Researcher: The target is a bacterial glyoxalase: MLTDSKVMANIPAADLERARRFYADKLGLEPTDENPGGLFYTTAGGTSFHLYETDQAGKAGHTIAQFHVADVRKEVDDLGTKGISFEHYDMPGVTWDGDVAGMGDAGHAAWFKDSEDNILCIDDMVPA

The starting antibody Fv is: VH: QITLKESGPTLVKPTQTLTLTCTFSGFSADDVPFKLSWIRQPPGKALEWLASIFSMYPNLYNPSLKSRLTVTKDTSKNQVVLTMTNMDPVDTATYYCARLRLTEDRYWGQGTLVTVSS VL: DIQMTQSPSSLSTSVGDRVTITCRASQDIYSYLAWYQQKPGKAPKLLIYDATKLKSGVASRFSGSGSGTDFTFTISSLQPEDVATYFCQQSKDYPLTFGQGTKLEIK

This is the structural model for those sequences.
């Protein structure tokens, strides 16, 4: 049964070195390990993902990973200074304040694309 | 504290099989990601990578030595074992196990000198 | 396989001098390069990783530069304790490969 297992997300990249540069330069994330299949990242929050090379990157059309942060507005501002543009979606129950989506009492979120056209999200709706 | 230590014979006769054990602590053989490498250094010569064992990927071996090398992992003992067949005097070297990540988080065992002679 | 060509093979110079060692990769390794110091009978000690980043606790007189195929390691002012063999290591592709080493001595 998988209830005792650990889970790791796989984030696709059409160009692994381009993705590595984006994650480092824009998101402040460096890989901690590797194997021939790709690069491993472990955040200070204690979770991990695997960045791997595939021609299927950017084709999902939906959020593929979500980062839980303490302050969405602060992160949007910081990422904006790095040149990240944020996505806007027409969703019921969402009030936009600039690039930040308000979810009422539930919290805030923002979306952007990485260098591989994957859709990523940041939010404060789940405790970090 | 991460530590690694090589153990095994220090003298081997030609044609014999060498078995070296890397015992480590401060990380677990069932971690994901997991990686451990074997590297040797003949006296006065460059380091030569022998093999790596990974989580989530098949073992890799130095192509010039591939038929002679086997690496296995014993998760319960936090050990990785290198086996090298048909030893020859040219295989005399210091053998290291190492945990070589992409960051500064790199650890080497102290190494063990293996002499191959009659 | 990625061949690492290191130069010079040995170097004898004076305390306080600037030391420069180079490594050239046979193909693009981006920044996947490390520099090690090794003293006789000891395991290698990491000095520089990711081509240019100084390992925590390593003296600031050590530095690395370069990317792609051409890399340089520098000791800005040689100290007596720096007598050792220095070598580069690439981790872009397997097999992992190492420079032949530079034996550094004091006149």
């Amino acid at each position: 049964m998988l209830t005792d297992s650990k889970v790791m997300a796989n984030i696709p990249a059409a160009d692994l070195e381009r993705a590595r540069r984006f994650y480092a330069d824009k998101l402040g994330l460096e890989p901690t390990d590797e194997n021939p299949g790709g690069l491993f990242y472990t955040t200070a929050g204690g979770t991990s993902f695997h960045l791997y090379e595939t021609d299927q990157a950017g084709k999902a059309g939906h959020t593929i990973a979500q980062f839980h942060v303490a302050d969405v507005r602060k992160e949007v501002d910081d990422l904006g200074t790095k040149g990240i543009s944020f996505e806007h979606y027409d969703m019921p129950g969402v009030t936009w304040d600039g690039d930040v989506a308000g979810m009422g009492d539930a919290g805030h979120a923002a979306w952007f694309k990485d260098s591989e056209d994957n859709i990523l999200c940041i939010d404060d709706m789940v405790p970090a | 504290q991460i530590t690694l230590k090589e153990s095994g014979p220090t003298l081997v006769k030609p044609t014999q099989t060498l078995t070296l054990t890397c015992t480590f602590s401060g990380f677990s053989a069932d971690d994901v990601p997991f990686k451990l490498s074997w590297i040797r250094q003949p006296p006065g010569k460059a380091l030569e990578w022998l093999a790596s064992i990974f989580s989530m990927y098949p073992n890799l071996y130095n192509p010039s030595l591939k038929s002679r090398l086997t690496v296995t992992k014993d998760t319960s003992k936090n050990q990785v074992v290198l086996t090298m067949t048909n030893m020859d005097p040219v295989d005399t070297a210091t053998y290291y196990c190492a945990r070589l990540r992409l960051t500064e988080d790199r650890y080497w065992g102290q190494g063990t000198l293996v002499t191959v002679s009659s | 396989d990625i061949q690492m060509t290191q130069s010079p093979s040995s170097l004898s110079t004076s305390v306080g001098d600037r030391v420069t060692i180079t490594c050239r990769a046979s193909q693009d390794i981006y920044s996947y390069l490390a520099w090690y110091q090794q003293k006789p009978g000891k395991a290698p000690k990491l000095l520089i990783y990711d081509a240019t980043k100084l390992k925590s606790g390593v003296a600031s007189r050590f530095s690395g530069s370069g990317s792609g195929t051409d890399f340089t390691f520098t000791i800005s002012s040689l100290q007596p304790e720096d007598v050792a063999t220095y070598f580069c290591q690439q981790s872009k592709d397997y097999p992992l490969t190492f420079g032949q080493g530079t034996k550094l001595e004091i006149k």

Modeller: Every structure and binding effect discussed here is a computational prediction, not a measurement.

Researcher: Numbering sequentially along each chain, heavy Y57 rests against target N35, P36 and G37. What is the expected effect of heavy Y57L?

Modeller: It is expected to leave binding about the same, so the starting design stays. Leucine misses G37 but still covers N35 and P36, and heavy K35 gains a hydrogen bond to the target E34 backbone. The smaller side chain probably covers enough of this loop.

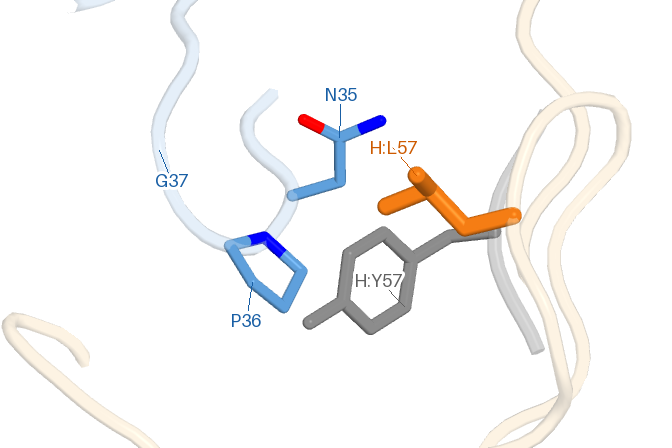
Heavy Y57L, with the old side chain in gray, the new one in orange, and target N35, P36 and G37 in blue. Here and below, any dashes link polar atoms that lie close in one sampled model; only those that persist from model to model count as bonds in the text.

Researcher: Heavy L60, in CDR-H2, touches target P36. Does heavy L60Q favour or disfavour binding?

Modeller: It is predicted to favour binding, giving the best design so far. Glutamine touches the same proline, so the contacts do not explain the gain. A polar side chain may simply suit these surroundings better.

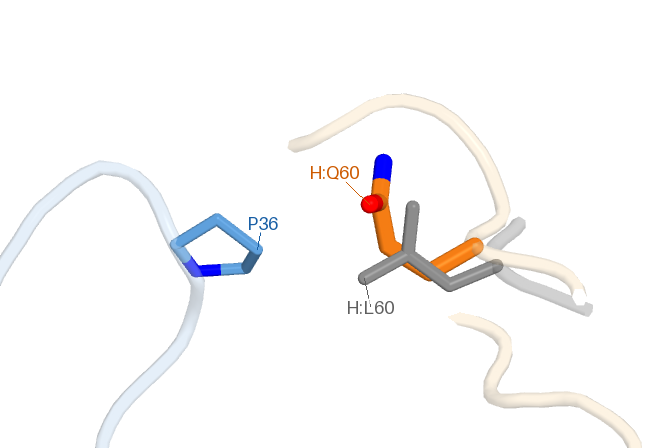
Heavy L60Q beside target P36.

Researcher: Light D50, in CDR-L2, forms a salt bridge with target R20 but lies near the like charge of target E30. Would light D50Y be worth keeping?

Modeller: No, predicted binding declines. Tyrosine only grazes E30, and the salt bridge is gone. Light Y32 also loses target E17, and heavy R101 loses a hydrogen bond to target T32. Pairing with R20 appears to outweigh any repulsion from E30.

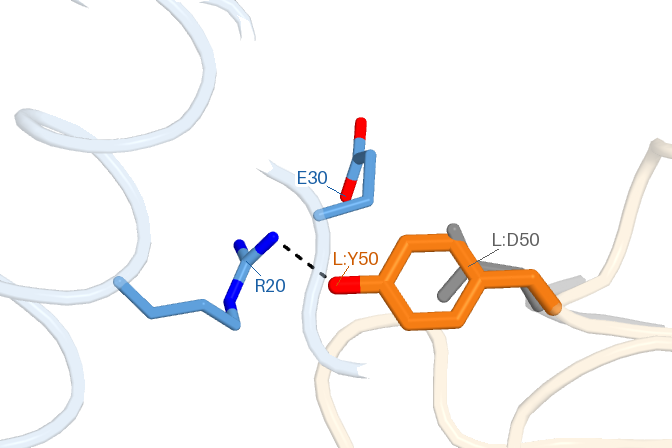
Light D50Y beside target R20 and E30.

Researcher: Heavy F54 lies against target N35 and P36, heavy M56 against target M8 and F40, and heavy T103 against target T32. What should I expect from heavy F54H, M56F and T103Q together?

Modeller: Little difference in predicted binding, so they are not adopted. Heavy Q103 hydrogen-bonds to the target P31 backbone, but heavy H54 keeps only N35 and heavy F56 only F40. Heavy Y57 loses target G37, and heavy R101 loses a hydrogen bond to T32. Gains and losses may cancel.

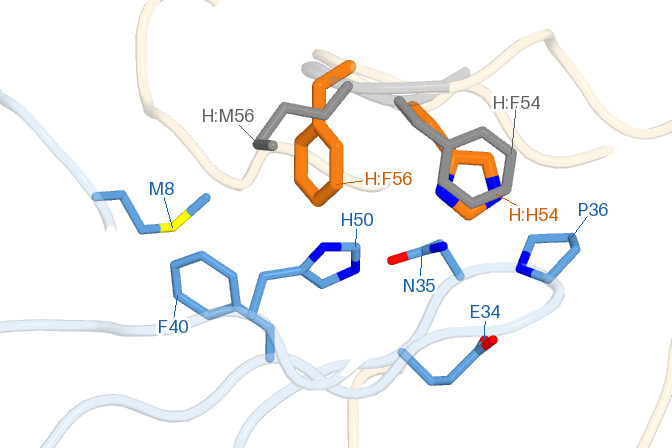
Heavy M56F and F54H among target M8, E34, N35, P36, F40 and H50.

Researcher: Heavy L102, in CDR-H3, nestles against target P31, D33 and E34, and its backbone hydrogen-bonds to that of target T32. Comment on whether heavy L102Q favours binding.

Modeller: It strongly disfavours binding in the prediction, and leucine stays. The complex cannot be placed reliably, so there are no new contacts to describe. Perhaps leucine's nonpolar bulk shelters the backbone pairing with the target strand in a way glutamine cannot.

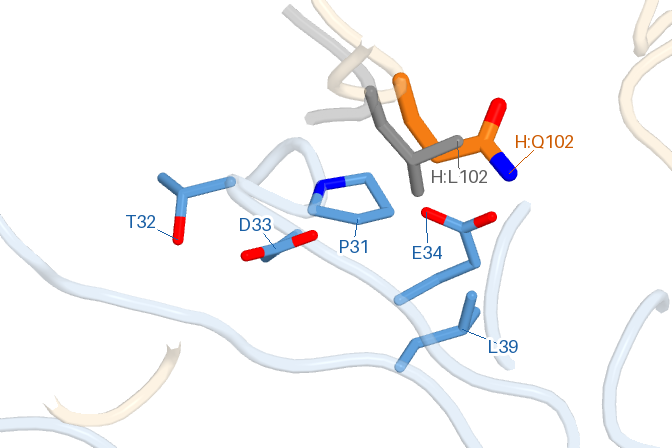
Heavy L102Q with target P31, T32, D33, E34 and L39.

Researcher: Light Y94, in CDR-L3, hydrogen-bonds to target E34 and leans on E34 and P36. Is light Y94H worth adopting?

Modeller: Not especially; computed binding barely changes, so tyrosine stays. Histidine only brushes those residues, while heavy K35 loses its salt bridge to target D33 and heavy R101 a hydrogen bond to target T32. The contacts do not explain why this costs so little.

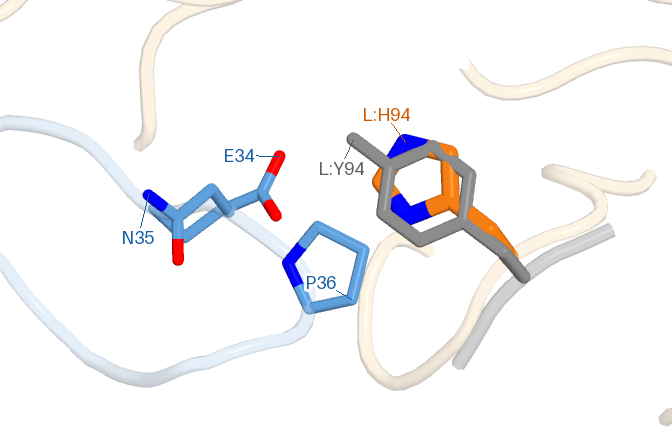
Light Y94H beside target E34, N35 and P36.

Researcher: Light Y32 touches and hydrogen-bonds to target E17 and R20, light K53 forms a salt bridge with target E30, and light K92 grazes E17. What is the expected effect of light Y32W, K53N and K92Y?

Modeller: They are expected to diminish binding greatly and are dropped. Tryptophan bonds to E17 and touches target R20 and L39, but lacks the hydrogen bond to R20. Neither light N53 nor light Y92 holds a steady contact. Losing polar links to R20 and E30 is a plausible cause, though no single change can be blamed.

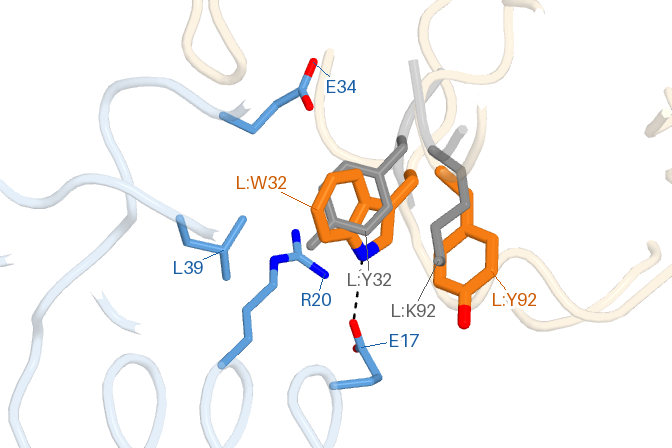
Light Y32W and K92Y with target E17, R20, E34 and L39.

Researcher: Heavy K35, in CDR-H1, forms salt bridges with target D33 and E34 and bonds to the E34 backbone. Heavy F54 still touches target N35 and P36, and heavy T103 target T32. Do heavy K35H, F54H and T103Q favour or disfavour binding?

Modeller: They favour predicted binding, and all three join heavy L60Q in the best design so far. Heavy H35 touches and hydrogen-bonds to D33. Heavy H54 touches N35 and bonds to the E34 backbone, and heavy Q103 bonds to the target P31 backbone, although heavy Y57 loses target G37.

Well-placed hydrogen bonds may suit this acidic strand better than lysine's charge. The earlier design with F54H and T103Q made no headway, but it also carried M56F, so K35H cannot take sole credit.

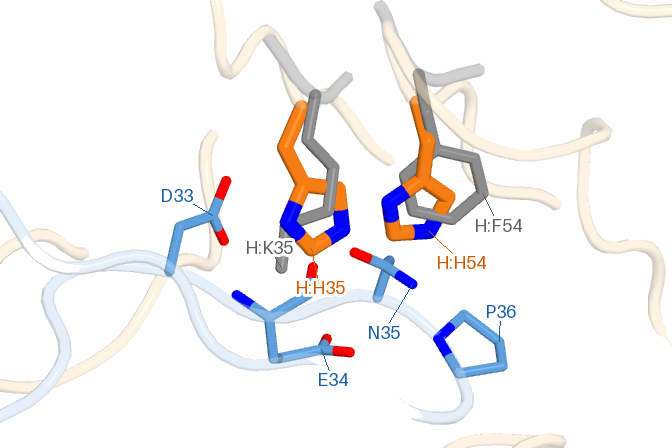
Heavy F54H and K35H with target D33, E34, N35 and P36.

Researcher: Heavy P33 contacts target D33 and F40, heavy M56 contacts target M8 and F40, and heavy L102 runs along target P31 to E34. Would heavy P33R, M56I and L102T be worth keeping?

Modeller: No, modelled binding declines sharply, and no trustworthy bound arrangement emerges. Replacing heavy L102 is a suspect, given the glutamine result, but a charged arginine or branched isoleucine near target F40 could also contribute.

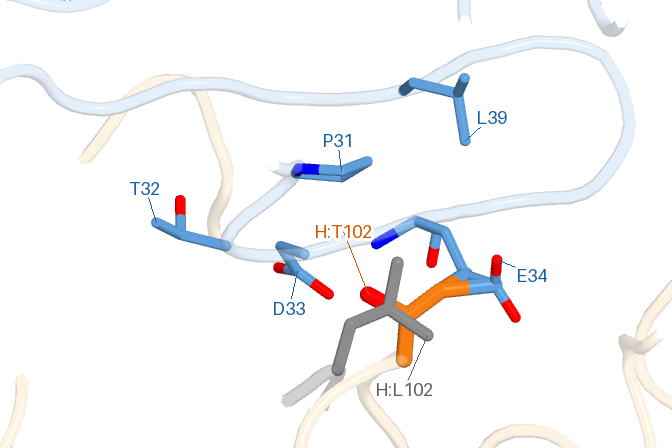
Heavy L102T with target P31, T32, D33, E34 and L39.

Researcher: Light Y94 still bonds to target E34 and touches E34 and P36. What effect is expected from light Y94L?

Modeller: It is expected to diminish binding, so tyrosine remains. Leucine keeps only P36, and heavy Q60 loses that proline, though heavy H54 gains a hydrogen bond to target D33. Histidine also gave up the E34 bond, at little cost, so that bond alone is an unlikely explanation. A flat ring with some polarity may fit best, although the two changes were made on different designs.

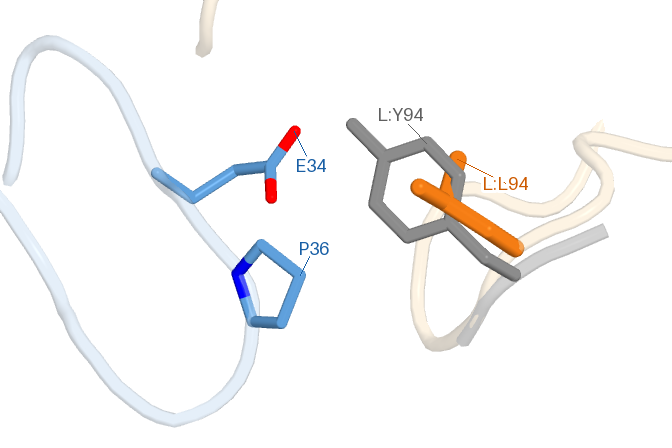
Light Y94L beside target E34 and P36.

Researcher: Heavy L102 covers target P31 to E34 and pairs with the T32 backbone, while light D50 bridges to target R20 near E30. Comment on heavy L102T with light D50E.

Modeller: The pair is predicted to disfavour binding and is not kept. Glutamate preserves the salt bridge, but threonine loses P31 and the backbone bond. Heavy H35 and H54 gain contacts, while heavy Y57 and Q60 leave target P36 and light Y94 loses its bond to target E34. A looser hold on the strand and adjoining loop may be responsible, but neither change is isolated.

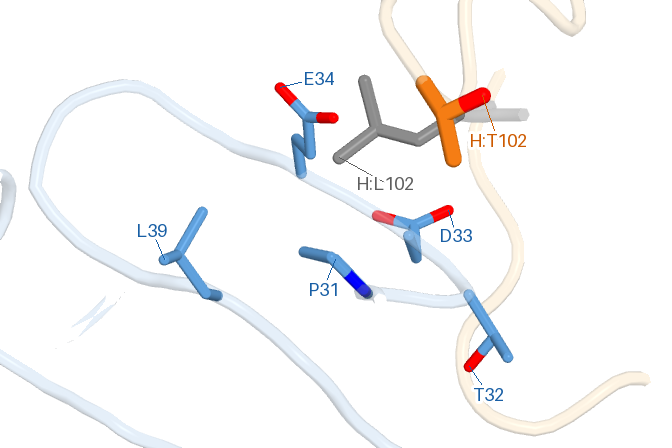
Heavy L102T against target P31, T32, D33, E34 and L39.

Researcher: Light S31, in CDR-L1, only just reaches target R20. If light S31N were adopted, would it be worth keeping?

Modeller: No, predicted binding declines. Asparagine hydrogen-bonds to R20, but light D50 loses its salt bridge to that arginine, and light Y32 no longer rests on target E17. The new bond seems to compete with a more valuable interaction.

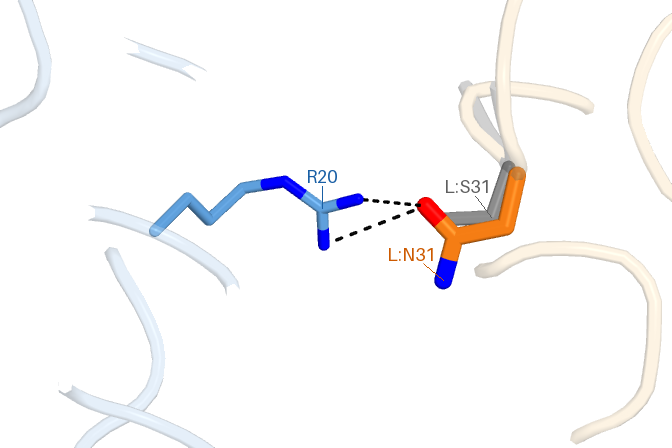
Light S31N beside target R20.

Researcher: In CDR-H1, heavy V32 skims target M8, and heavy P33 touches target D33 and F40. What is the expected effect of heavy V32L and P33I?

Modeller: They are expected to enhance binding, and both enter the best design so far. Leucine reaches target K6 and M8, while isoleucine keeps D33 and F40 and adds M8. The heavy D30 backbone now bonds to K6, and heavy H54 bonds to D33 and touches F40. Together, the larger nonpolar side chains probably fill out the hydrophobic patch around M8 and F40.

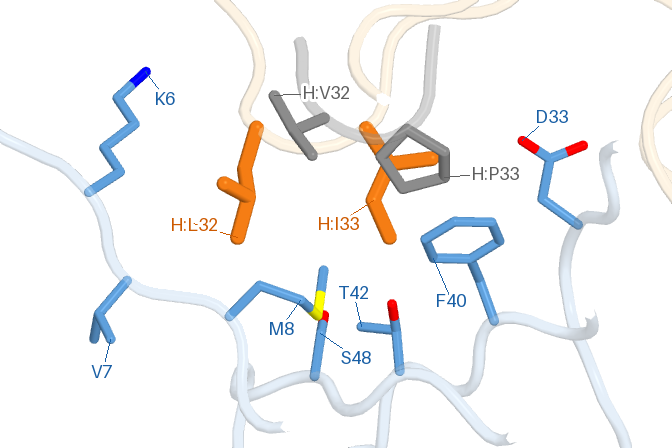
Heavy P33I and V32L with target K6, V7, M8, D33, F40, T42 and S48.

Researcher: Heavy H54 now bonds to target D33 and N35 and touches F40, heavy Y57 covers target N35 to G37, and light Y32 bonds to target E17 and R20. Do heavy H54L, heavy Y57H and light Y32F favour or disfavour binding?

Modeller: They disfavour computed binding and are set aside. Heavy L54 and H57 both touch N35 and P36, and light F32 touches only R20, all without hydrogen bonds. Heavy H35 loses D33, and light D50 its salt bridge. New backbone bonds from heavy S55 and M56 to N35 apparently cannot make up for the partners taken from the target's charged residues.

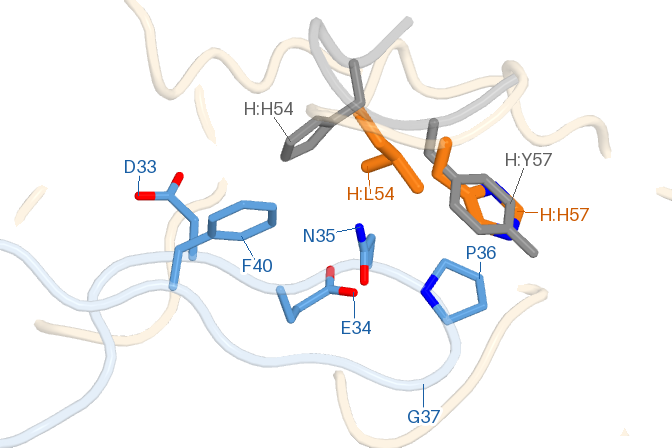
Heavy H54L and Y57H with target D33 to G37 and F40.

Researcher: Heavy I33 sits against target M8, D33 and F40, light Y30 rests on target E17, and light S31 grazes target R20. Would heavy I33H with light Y30R and S31Y be worth keeping?

Modeller: No, predicted binding falls steeply. Light R30 still touches E17, light Y31 hydrogen-bonds to E17 and R20, and heavy R101 gains a bond to the target T32 backbone. But heavy H33 keeps only F40, heavy H54 loses its D33 bond and F40 contact, and heavy L102 no longer presses on T32. Disrupted heavy-chain packing may outweigh the added bonds, though the three changes cannot be separated.

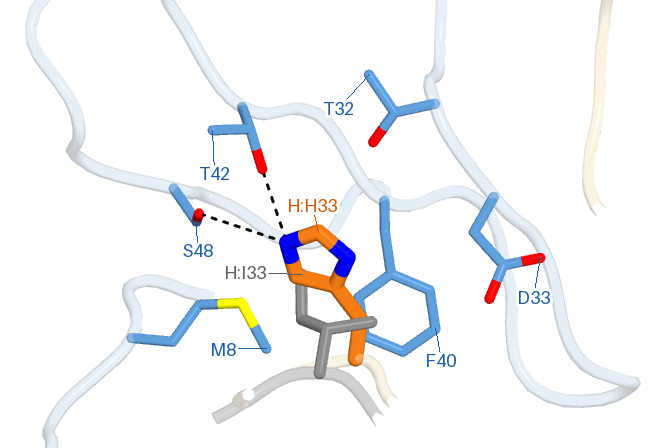
Heavy I33H with target M8, T32, D33, F40, T42 and S48.

Researcher: Which design is best overall?

Modeller: The one carrying heavy V32L, P33I, K35H, F54H, L60Q and T103Q, with the light chain unchanged. It is predicted to bind far better than the start, with a confidently modelled interface.

Its sequence is: VH: QITLKESGPTLVKPTQTLTLTCTFSGFSADDLIFHLSWIRQPPGKALEWLASIHSMYPNQYNPSLKSRLTVTKDTSKNQVVLTMTNMDPVDTATYYCARLRLQEDRYWGQGTLVTVSS VL: DIQMTQSPSSLSTSVGDRVTITCRASQDIYSYLAWYQQKPGKAPKLLIYDATKLKSGVASRFSGSGSGTDFTFTISSLQPEDVATYFCQQSKDYPLTFGQGTKLEIK

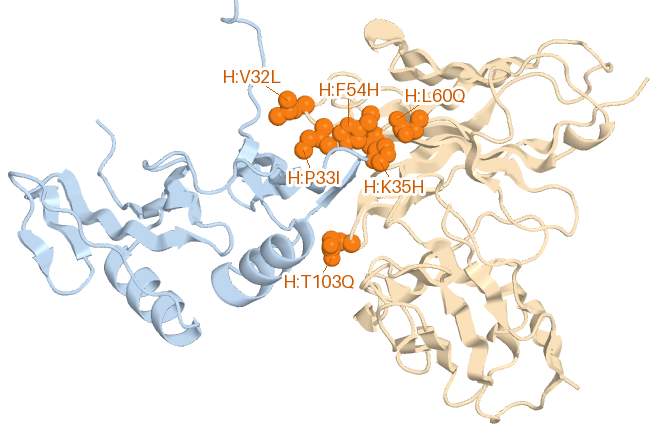
The final complex, with the target in pale blue, the binder in pale orange and side chains that differ from the start as orange spheres.

Researcher: What does this target want from a binder?

Modeller: The predictions favour nonpolar side chains at heavy 32, 33 and 56 over the target's M8 and F40 patch, and leucine at heavy 102 along target P31 to E34. Around that stretch they favour hydrogen-bonding partners, with heavy H35, H54 and Q103 supported as a group, and glutamine at heavy 60 beside target P36.

On the light chain, they favour Y32 bonding to the target's helical E17 and R20, an acid at 50 for R20, K53 opposite target E30, and a polar ring at 94. They argue against polar replacements for heavy L102, combinations that thin the hydrophobic packing, and new hydrogen bonds that cost the salt bridge to target R20.